Researcher: A phenylalanine juts from a helix at this site on our target, a MarR family transcriptional regulator from Bacillota.

The target sequence is: MATYTHCINFVLTIAQHEVFLTFSETLSKFGITPGQYGVLACLWESQGGITPKEIASALHVENSTISGVLDRMQKQGLVTRILNPENRRSIHVKATAKGMALKEPLLQEVEQLNQQVLQDLTAQEQVQLFNLLRRIKGVSIDTM

The starting minibinder is: PSREELKEGLKALREAERRGLLSDPAKLQAFVDASPLEDELETVIEDIRFQGWSPDEYEAFLNR

In silico complex, binder last:
């Protein structure tokens, strides 16, 4: 029996690659990448905006990566940077009207993509999958 | 970009790699800005950085 099929790192890598391909192709129709979707999702859930550092933490990516993604999204008119009203030394990021307008259609599309990707799992298995993934050491999906 | 367009963007990234530009952010950005495949190249770079992949890993992903 091949030992690589019992390695959680290998299994998760394969699963992520297949999911990422499907999401990338579909999200490109909205003019965004999966990474940009992640940033928007953080912004839609915030009130008053959040810092780039908080976005990087929530998405588990480096600060420099988020800075570049935000620069591109600002050029696309999806986000804007503002001064924190409570601390003028910190910059908050907010979705623009254009970025907010994407919320409903993207959430609907992502739900459909989840169903497509997980179609071979029962509804109970899908709930269990998400719950089990949240229990993996170091996974922090709800820290926003 | 489509999968085929992203493959072309990856070829452009490999050209930047051959020129030694990946370690110099300003030179890489200038290469990207001048490229006729700017959007594809930016998407490839963004995907690689978000995923923590190498160009070889991204190529394997695109060929799946």
């Amino acid at each position: 029996m091949a030992t690589y099929t019992h390695c959680i790192n290998f299994v998760l890598t394969i699963a992520q690659h297949e999911v990422f391909l499907t999401f990338s192709e579909t999200l490109s129709k909205f003019g965004i990448t999966p990474g940009q979707y992640g940033v928007l999702a953080c912004l839609w859930e915030s009130q008053g905006g959040i810092t780039p550092k908080e976005i990087a933490s929530a998405l588990h990516v480096e600060n420099s990566t988020i800075s570049g993604v935000l620069d591109r999204m600002q050029k696309q008119g999806l986000v804007t940077r503002i001064l924190n009203p409570e601390n003028r030394r910190s910059i908050h990021v907010k979705a623009t009207a254009k970025g907010m307008a994407l919320k409903e259609p993207l959430l609907q599309e992502v739900e459909q993509l989840n169903q497509q990707v997980l179609q071979d799992l029962t509804a109970q298995e899908q709930v269990q999958l998400f719950n089990l993934l949240r229990r993996i050491k170091g996974v922090s999906i709800d820290t926003m | 970009p489509s999968r085929e367009e992203l493959k072309e963007g990856l070829k452009a990234l490999r050209e930047a790699e051959r020129r030694g530009l990946l370690s110099d952010p300003a030179k890489l950005q200038a290469f990207v800005d001048a490229s006729p495949l700017e959007d594809e190249l930016e998407t490839v770079i963004e995907d690689i950085r978000f995923q923590g992949w190498s160009p070889d890993e991204y190529e394997a992903f695109l060929n799946r």

Modeller: Every structure and outcome here is a computed estimate that would need experimental confirmation.

Researcher: The first trial is D47Y, in binder helix 3, where D47 rests against that phenylalanine, target F20. Is predicted binding diminished?

Modeller: No, it is predicted to be enhanced, making this the running best. Y47 packs against target Q16, H17 and F20 and hydrogen-bonds to Q16. The binder shifts, bringing its L6 onto F20 and losing hydrogen bonds to target R72. The ring probably covers this helix face better than a short carboxylate.

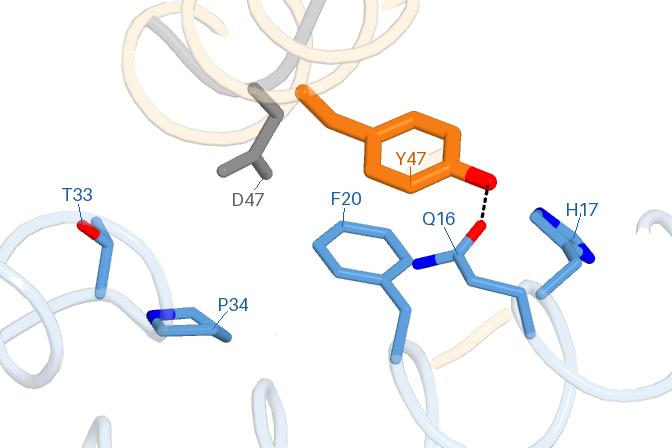
D47Y, with the old side chain gray, the new one orange, and target residues including Q16, H17 and F20 blue. Here and below, any dashes link polar atoms that lie close in one sampled model; the discussion ignores those that don't recur across predictions.

Researcher: Y47Q and Q51T replace two hydrogen-bond partners of target Q16. Do they weaken the modelled interaction?

Modeller: Yes, it is predicted to weaken greatly, with no reliable placement of the binder. Losing the ring may matter, but the replacements cannot be separated.

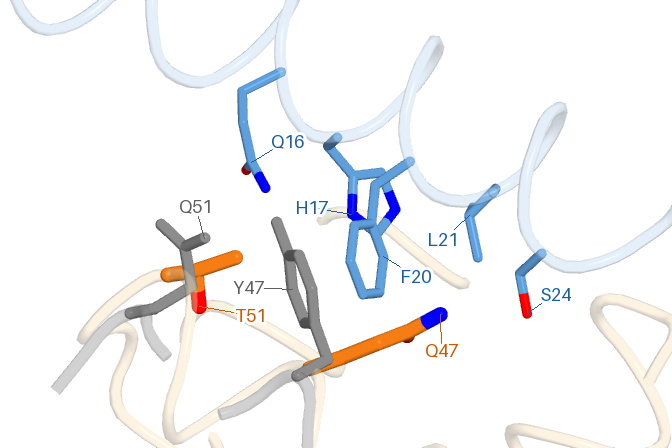
Y47Q and Q51T beside target Q16, H17 and F20.

Researcher: Would Y47E with R64H make the binder better? Y47 covers the patch around target F20, and R64 lies against target I14.

Modeller: Probably not; it looks worse. The pose is uncertain, so I can only suggest that glutamate substitutes poorly for aromatic packing.

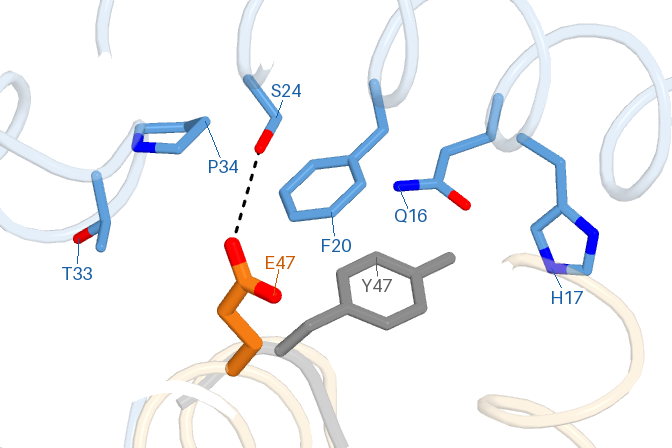
Y47E near target Q16, H17 and F20.

Researcher: P1M changes a residue with a backbone hydrogen bond to target S24, while Y47D restores aspartate beside F20. Is predicted binding diminished?

Modeller: Yes, diminished in the prediction. The binder moves, M1 only grazes target S28, and D47 keeps F20 but loses Q16 and H17. That smaller footprint plausibly contributes.

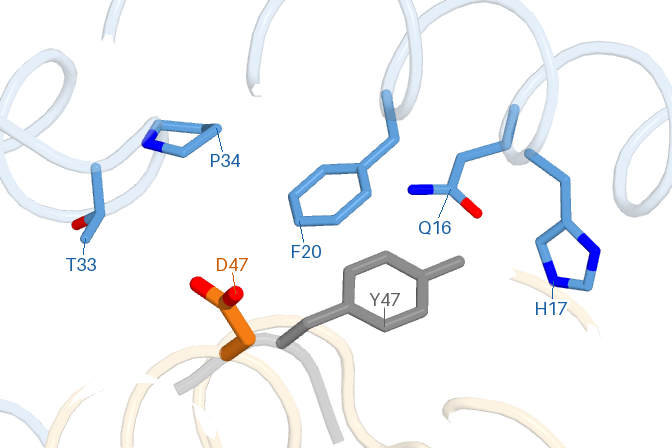
Y47D beside target Q16, H17 and F20.

Researcher: Binder T43 also touches target F20. Does T43Q weaken the computed interaction?

Modeller: Yes, a large weakening is predicted, and no dependable pose emerges. A longer side chain may fit poorly here.

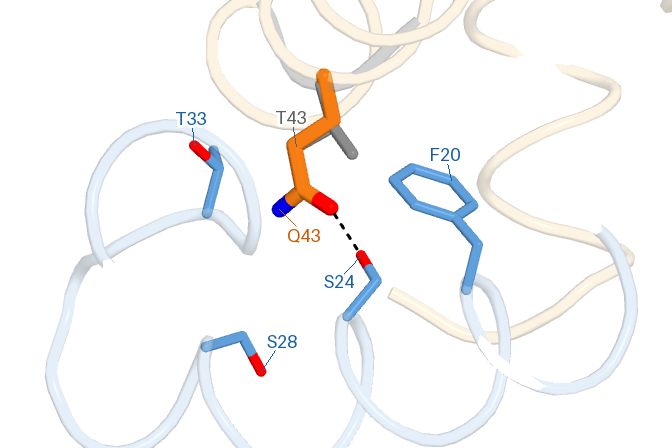
T43Q near target F20, S24 and T33.

Researcher: Would T43Y with F61S improve the binder? T43 meets target F20, while F61, in helix 4, covers target T13, I14 and H17.

Modeller: Probably not; it looks far worse, with no trustworthy pose. Added bulk at 43 or lost hydrophobic packing at 61 could be responsible.

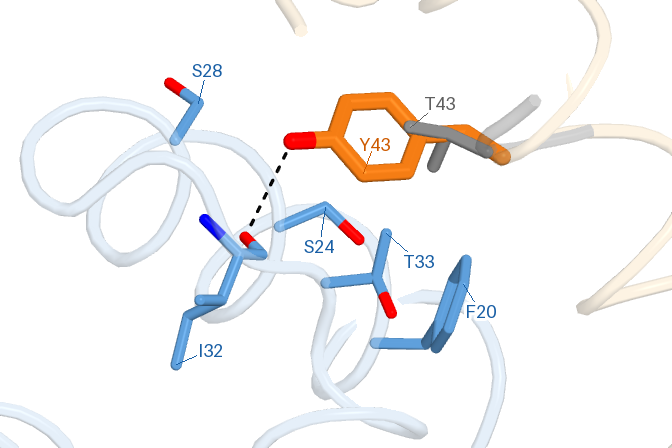
T43Y near target F20, S24 and I32.

Researcher: Next come P1N, at the backbone contact with target S24, and Q29F, at a helix 2 position with no stable target partner. Is predicted binding diminished?

Modeller: Yes, it is expected to fall sharply. The binder's placement is unresolved, so the contacts offer no explanation.

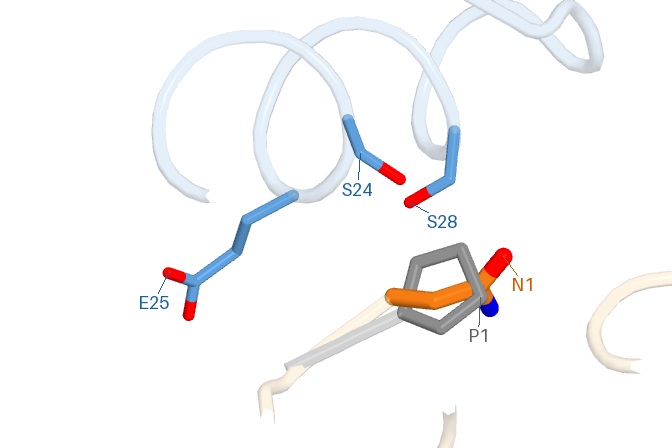
P1N beside target S24, E25 and S28.

Researcher: Binder E42 lies against target R72 in a salt bridge, and L62 just brushes target H17. Do E42Y and L62F weaken the modelled interaction?

Modeller: No, it is predicted to tighten greatly, and both join the running best. Y42 packs against target T33 and R72, and F62 against H17 and L21, although binder Q51 loses its hydrogen bond. Broader aromatic surfaces probably help, but neither replacement can take sole credit.

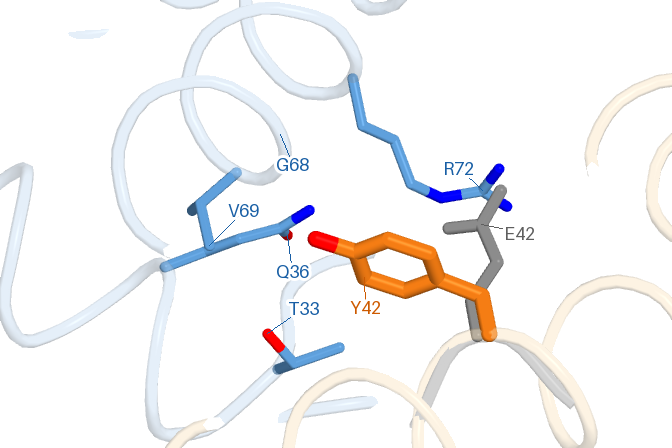
E42Y among target T33, Q36 and R72.

Researcher: Would F61V with R64H make the binder better? F61 covers target T13, I14 and H17, and R64 now only grazes target Y4.

Modeller: Probably, yes, and both are carried forward. Binder V61 keeps T13 and H17, while H64 takes over I14. The smaller pair may share this surface more comfortably.

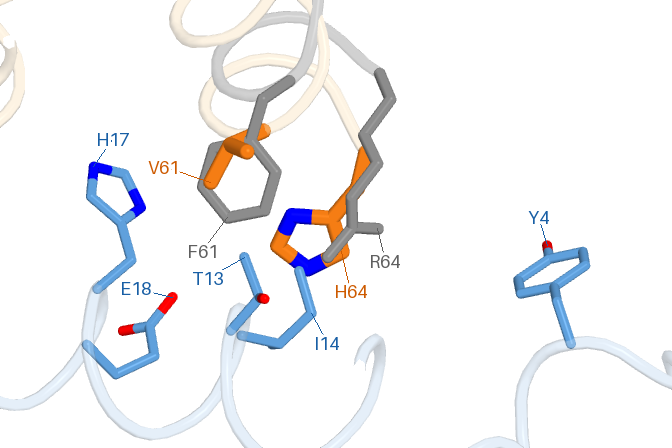
F61V and R64H beside target T13, I14 and H17.

Researcher: Y47D and H64R remove the rings lying against target F20 and I14, respectively. Is predicted binding diminished?

Modeller: Yes, the computed loss is large. R64 forms a salt bridge with target E18, but D47 touches only F20, which binder L6 and T43 leave. The new charge pair apparently cannot offset the lost packing.

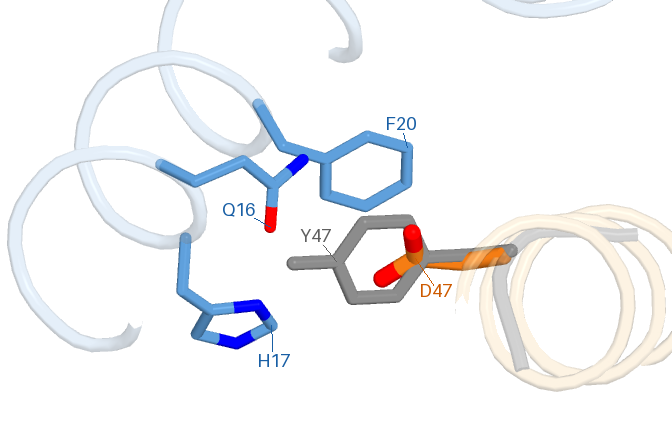
Y47D with target Q16, H17 and F20.

Researcher: Binder E46 hydrogen-bonds to target T33 and the backbone of G35, and F62 contacts target H17. Do E46Y and F62L weaken the modelled interaction?

Modeller: Yes, severe weakening is predicted, without a credible pose. Tyrosine may not fit where the carboxylate sat, though losing the ring at 62 could also matter.

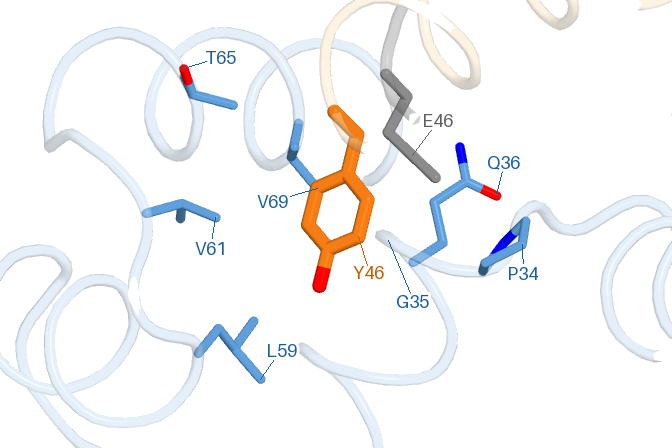
E46Y near target G35, Q36 and V69.

Researcher: Would V32L with V61A improve things? Binder V32 skims target R72, and binder V61 sits against target T13 and H17.

Modeller: Probably not; it looks much worse. L32 finds no lasting contact, and A61 keeps H17, adding a backbone hydrogen bond, but loses T13. Binder D33 also loses its salt bridge to target K75, and Y58 its hydrogen bond to H17. Either replacement could be unsettling its neighbours.

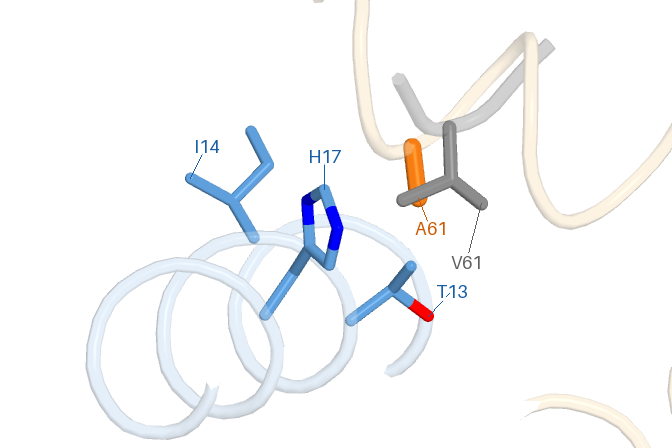
Binder V61A beside target T13, I14 and H17.

Researcher: Y47V changes the ring against target Q16, H17 and F20, and F50H the ring against target G35, V61, T65 and V69. Is predicted binding diminished?

Modeller: Yes, it is expected to drop steeply, and the pose is undetermined. Valine may lack the reach, and histidine may be too polar for a largely nonpolar patch.

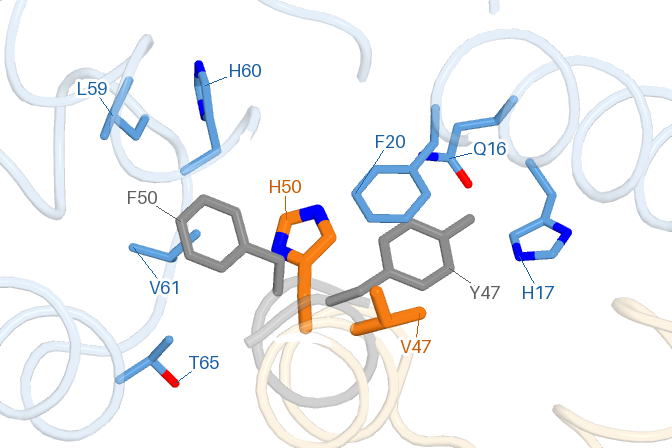
F50H and Y47V with target Q16, F20, V61 and T65.

Researcher: E46D shortens the side chain that reaches target T33 and G35. Does it weaken the computed interaction?

Modeller: Yes, greatly, according to the prediction. D46 still hydrogen-bonds to T33, but the packing and the bond to the G35 backbone disappear. Since the charge is unchanged, reach seems to matter.

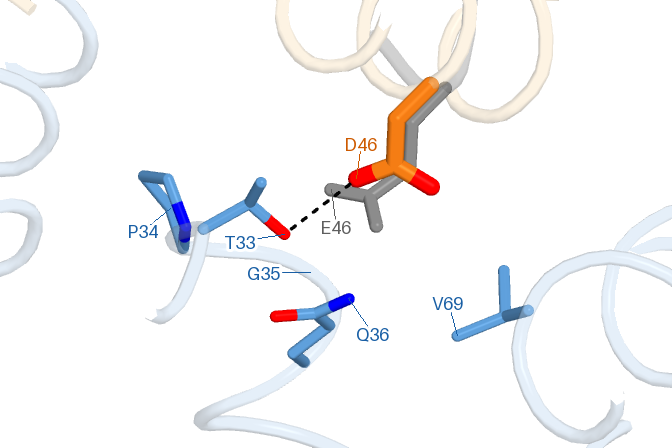
E46D beside target T33, G35 and Q36.

Researcher: Would T43Y with Y58H make the binder better? T43 touches target F20 and T33, and Y58 both packs against and hydrogen-bonds to target H17.

Modeller: Probably not; it looks far worse. Y43 leaves F20 for target S24, S28, I32 and P34, keeping T33 and bonding to the I32 backbone. H58 has no steady partner, and the binder's N-terminal contacts rearrange. The new contacts apparently do not repay those lost.

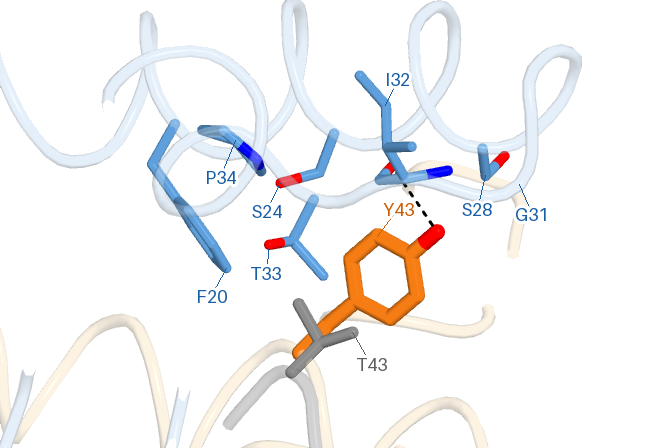
T43Y among target F20, S24, S28 and I32.

Researcher: Y42E and Y47D restore acids where tyrosines meet target T33 and R72, and Q16, H17 and F20. Is predicted binding diminished?

Modeller: Yes, a large loss is predicted. The pose shifts, E42 forms a salt bridge with R72, and D47 retains only F20. Here too, charge pairing seems a poor exchange for aromatic coverage.

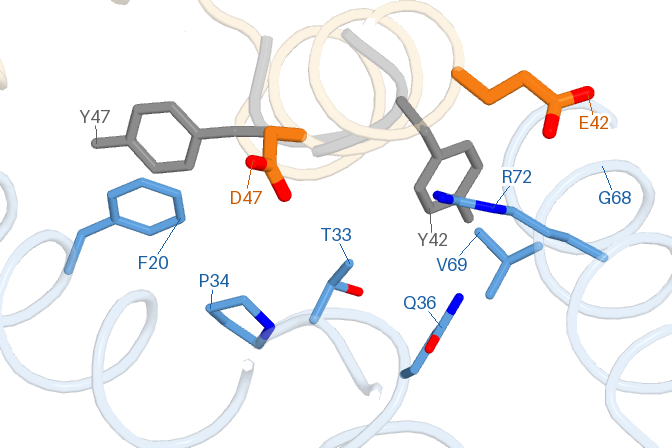
Y47D and Y42E with target F20, T33 and R72.

Researcher: Y47W changes the kind of ring against target Q16, H17 and F20. Does it weaken the modelled interaction?

Modeller: Yes, it is predicted to be far weaker. W47 packs against Q16 and F20 but loses H17 and the Q16 hydrogen bond. Tyrosine's shape and hydroxyl probably matter beyond its aromatic character.

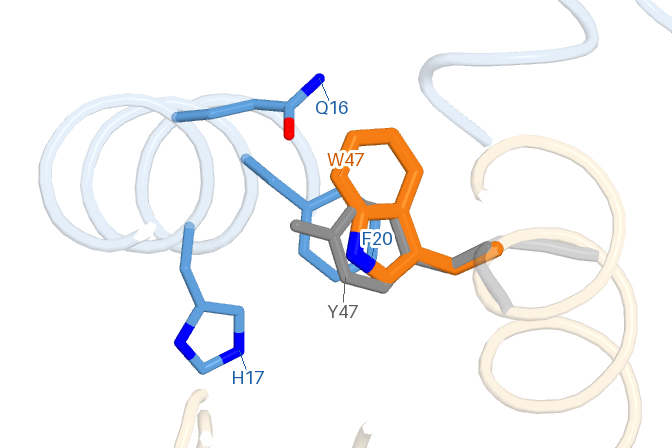
Y47W beside target Q16, H17 and F20.

Researcher: Would E46Q, at the contact with target T33 and G35, make the binder better?

Modeller: Probably not; it looks worse. Q46 keeps the T33 hydrogen bond and touches target V69, but loses G35. Taken with E46D, this suggests the position needs both glutamate's length and its carboxylate, a good acceptor for a backbone NH.

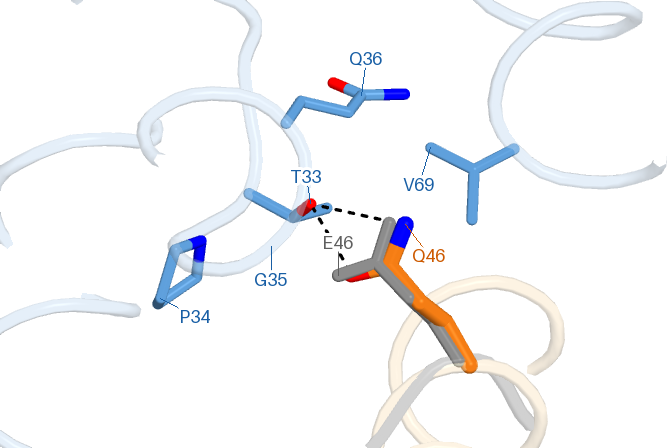
E46Q near target T33, G35 and V69.

Researcher: Y58Q and F62T replace two helix 4 rings touching target H17. Is predicted binding diminished?

Modeller: Yes, the computed decline is large. Neither new residue holds a target contact, though binder Y47 gains a hydrogen bond to H17. The smaller polar side chains probably leave that histidine less enclosed.

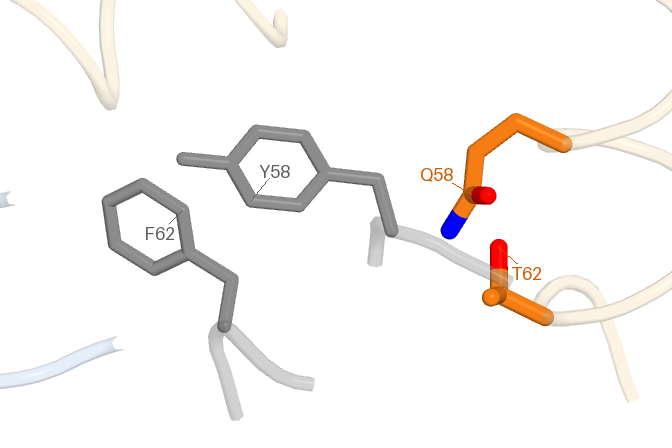
Y58Q and F62T, with the old binder overlaid on the new pose and no target residue close enough to draw.

Researcher: Which design is best overall?

Modeller: The one carrying E42Y, D47Y, F61V, L62F and R64H. It is predicted to be far better than the start, with a confidently modelled interface.

Its sequence is: PSREELKEGLKALREAERRGLLSDPAKLQAFVDASPLEDELYTVIEYIRFQGWSPDEYEAVFNH

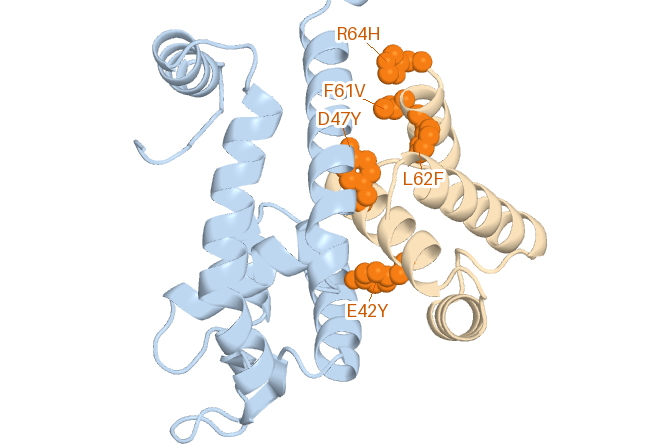
The final complex, with the target pale blue, the binder pale orange and side chains that differ from the start as orange spheres.

Researcher: What does this target want from a binder?

Modeller: The predictions favor an interface built on binder helix 3. Single replacements support tyrosine at 47 across target Q16, H17 and F20, glutamate at 46 reaching T33 and the G35 backbone, and compact threonine at 43.

With less certainty, because they changed in pairs, the predictions favor Y42 against target T33 and R72, F50 on the patch around target V61 and V69, binder Y58, V61 and F62 around target H17, and H64 on target I14. Binder D33, E38 and D39 supply acidic partners for target R72 and K75, though no trial varies them.

The predictions argue against long or bulky side chains at 43, shortening or neutralizing E46, trading the rings around H17 for smaller polar groups, and replacing Y47, even with tryptophan.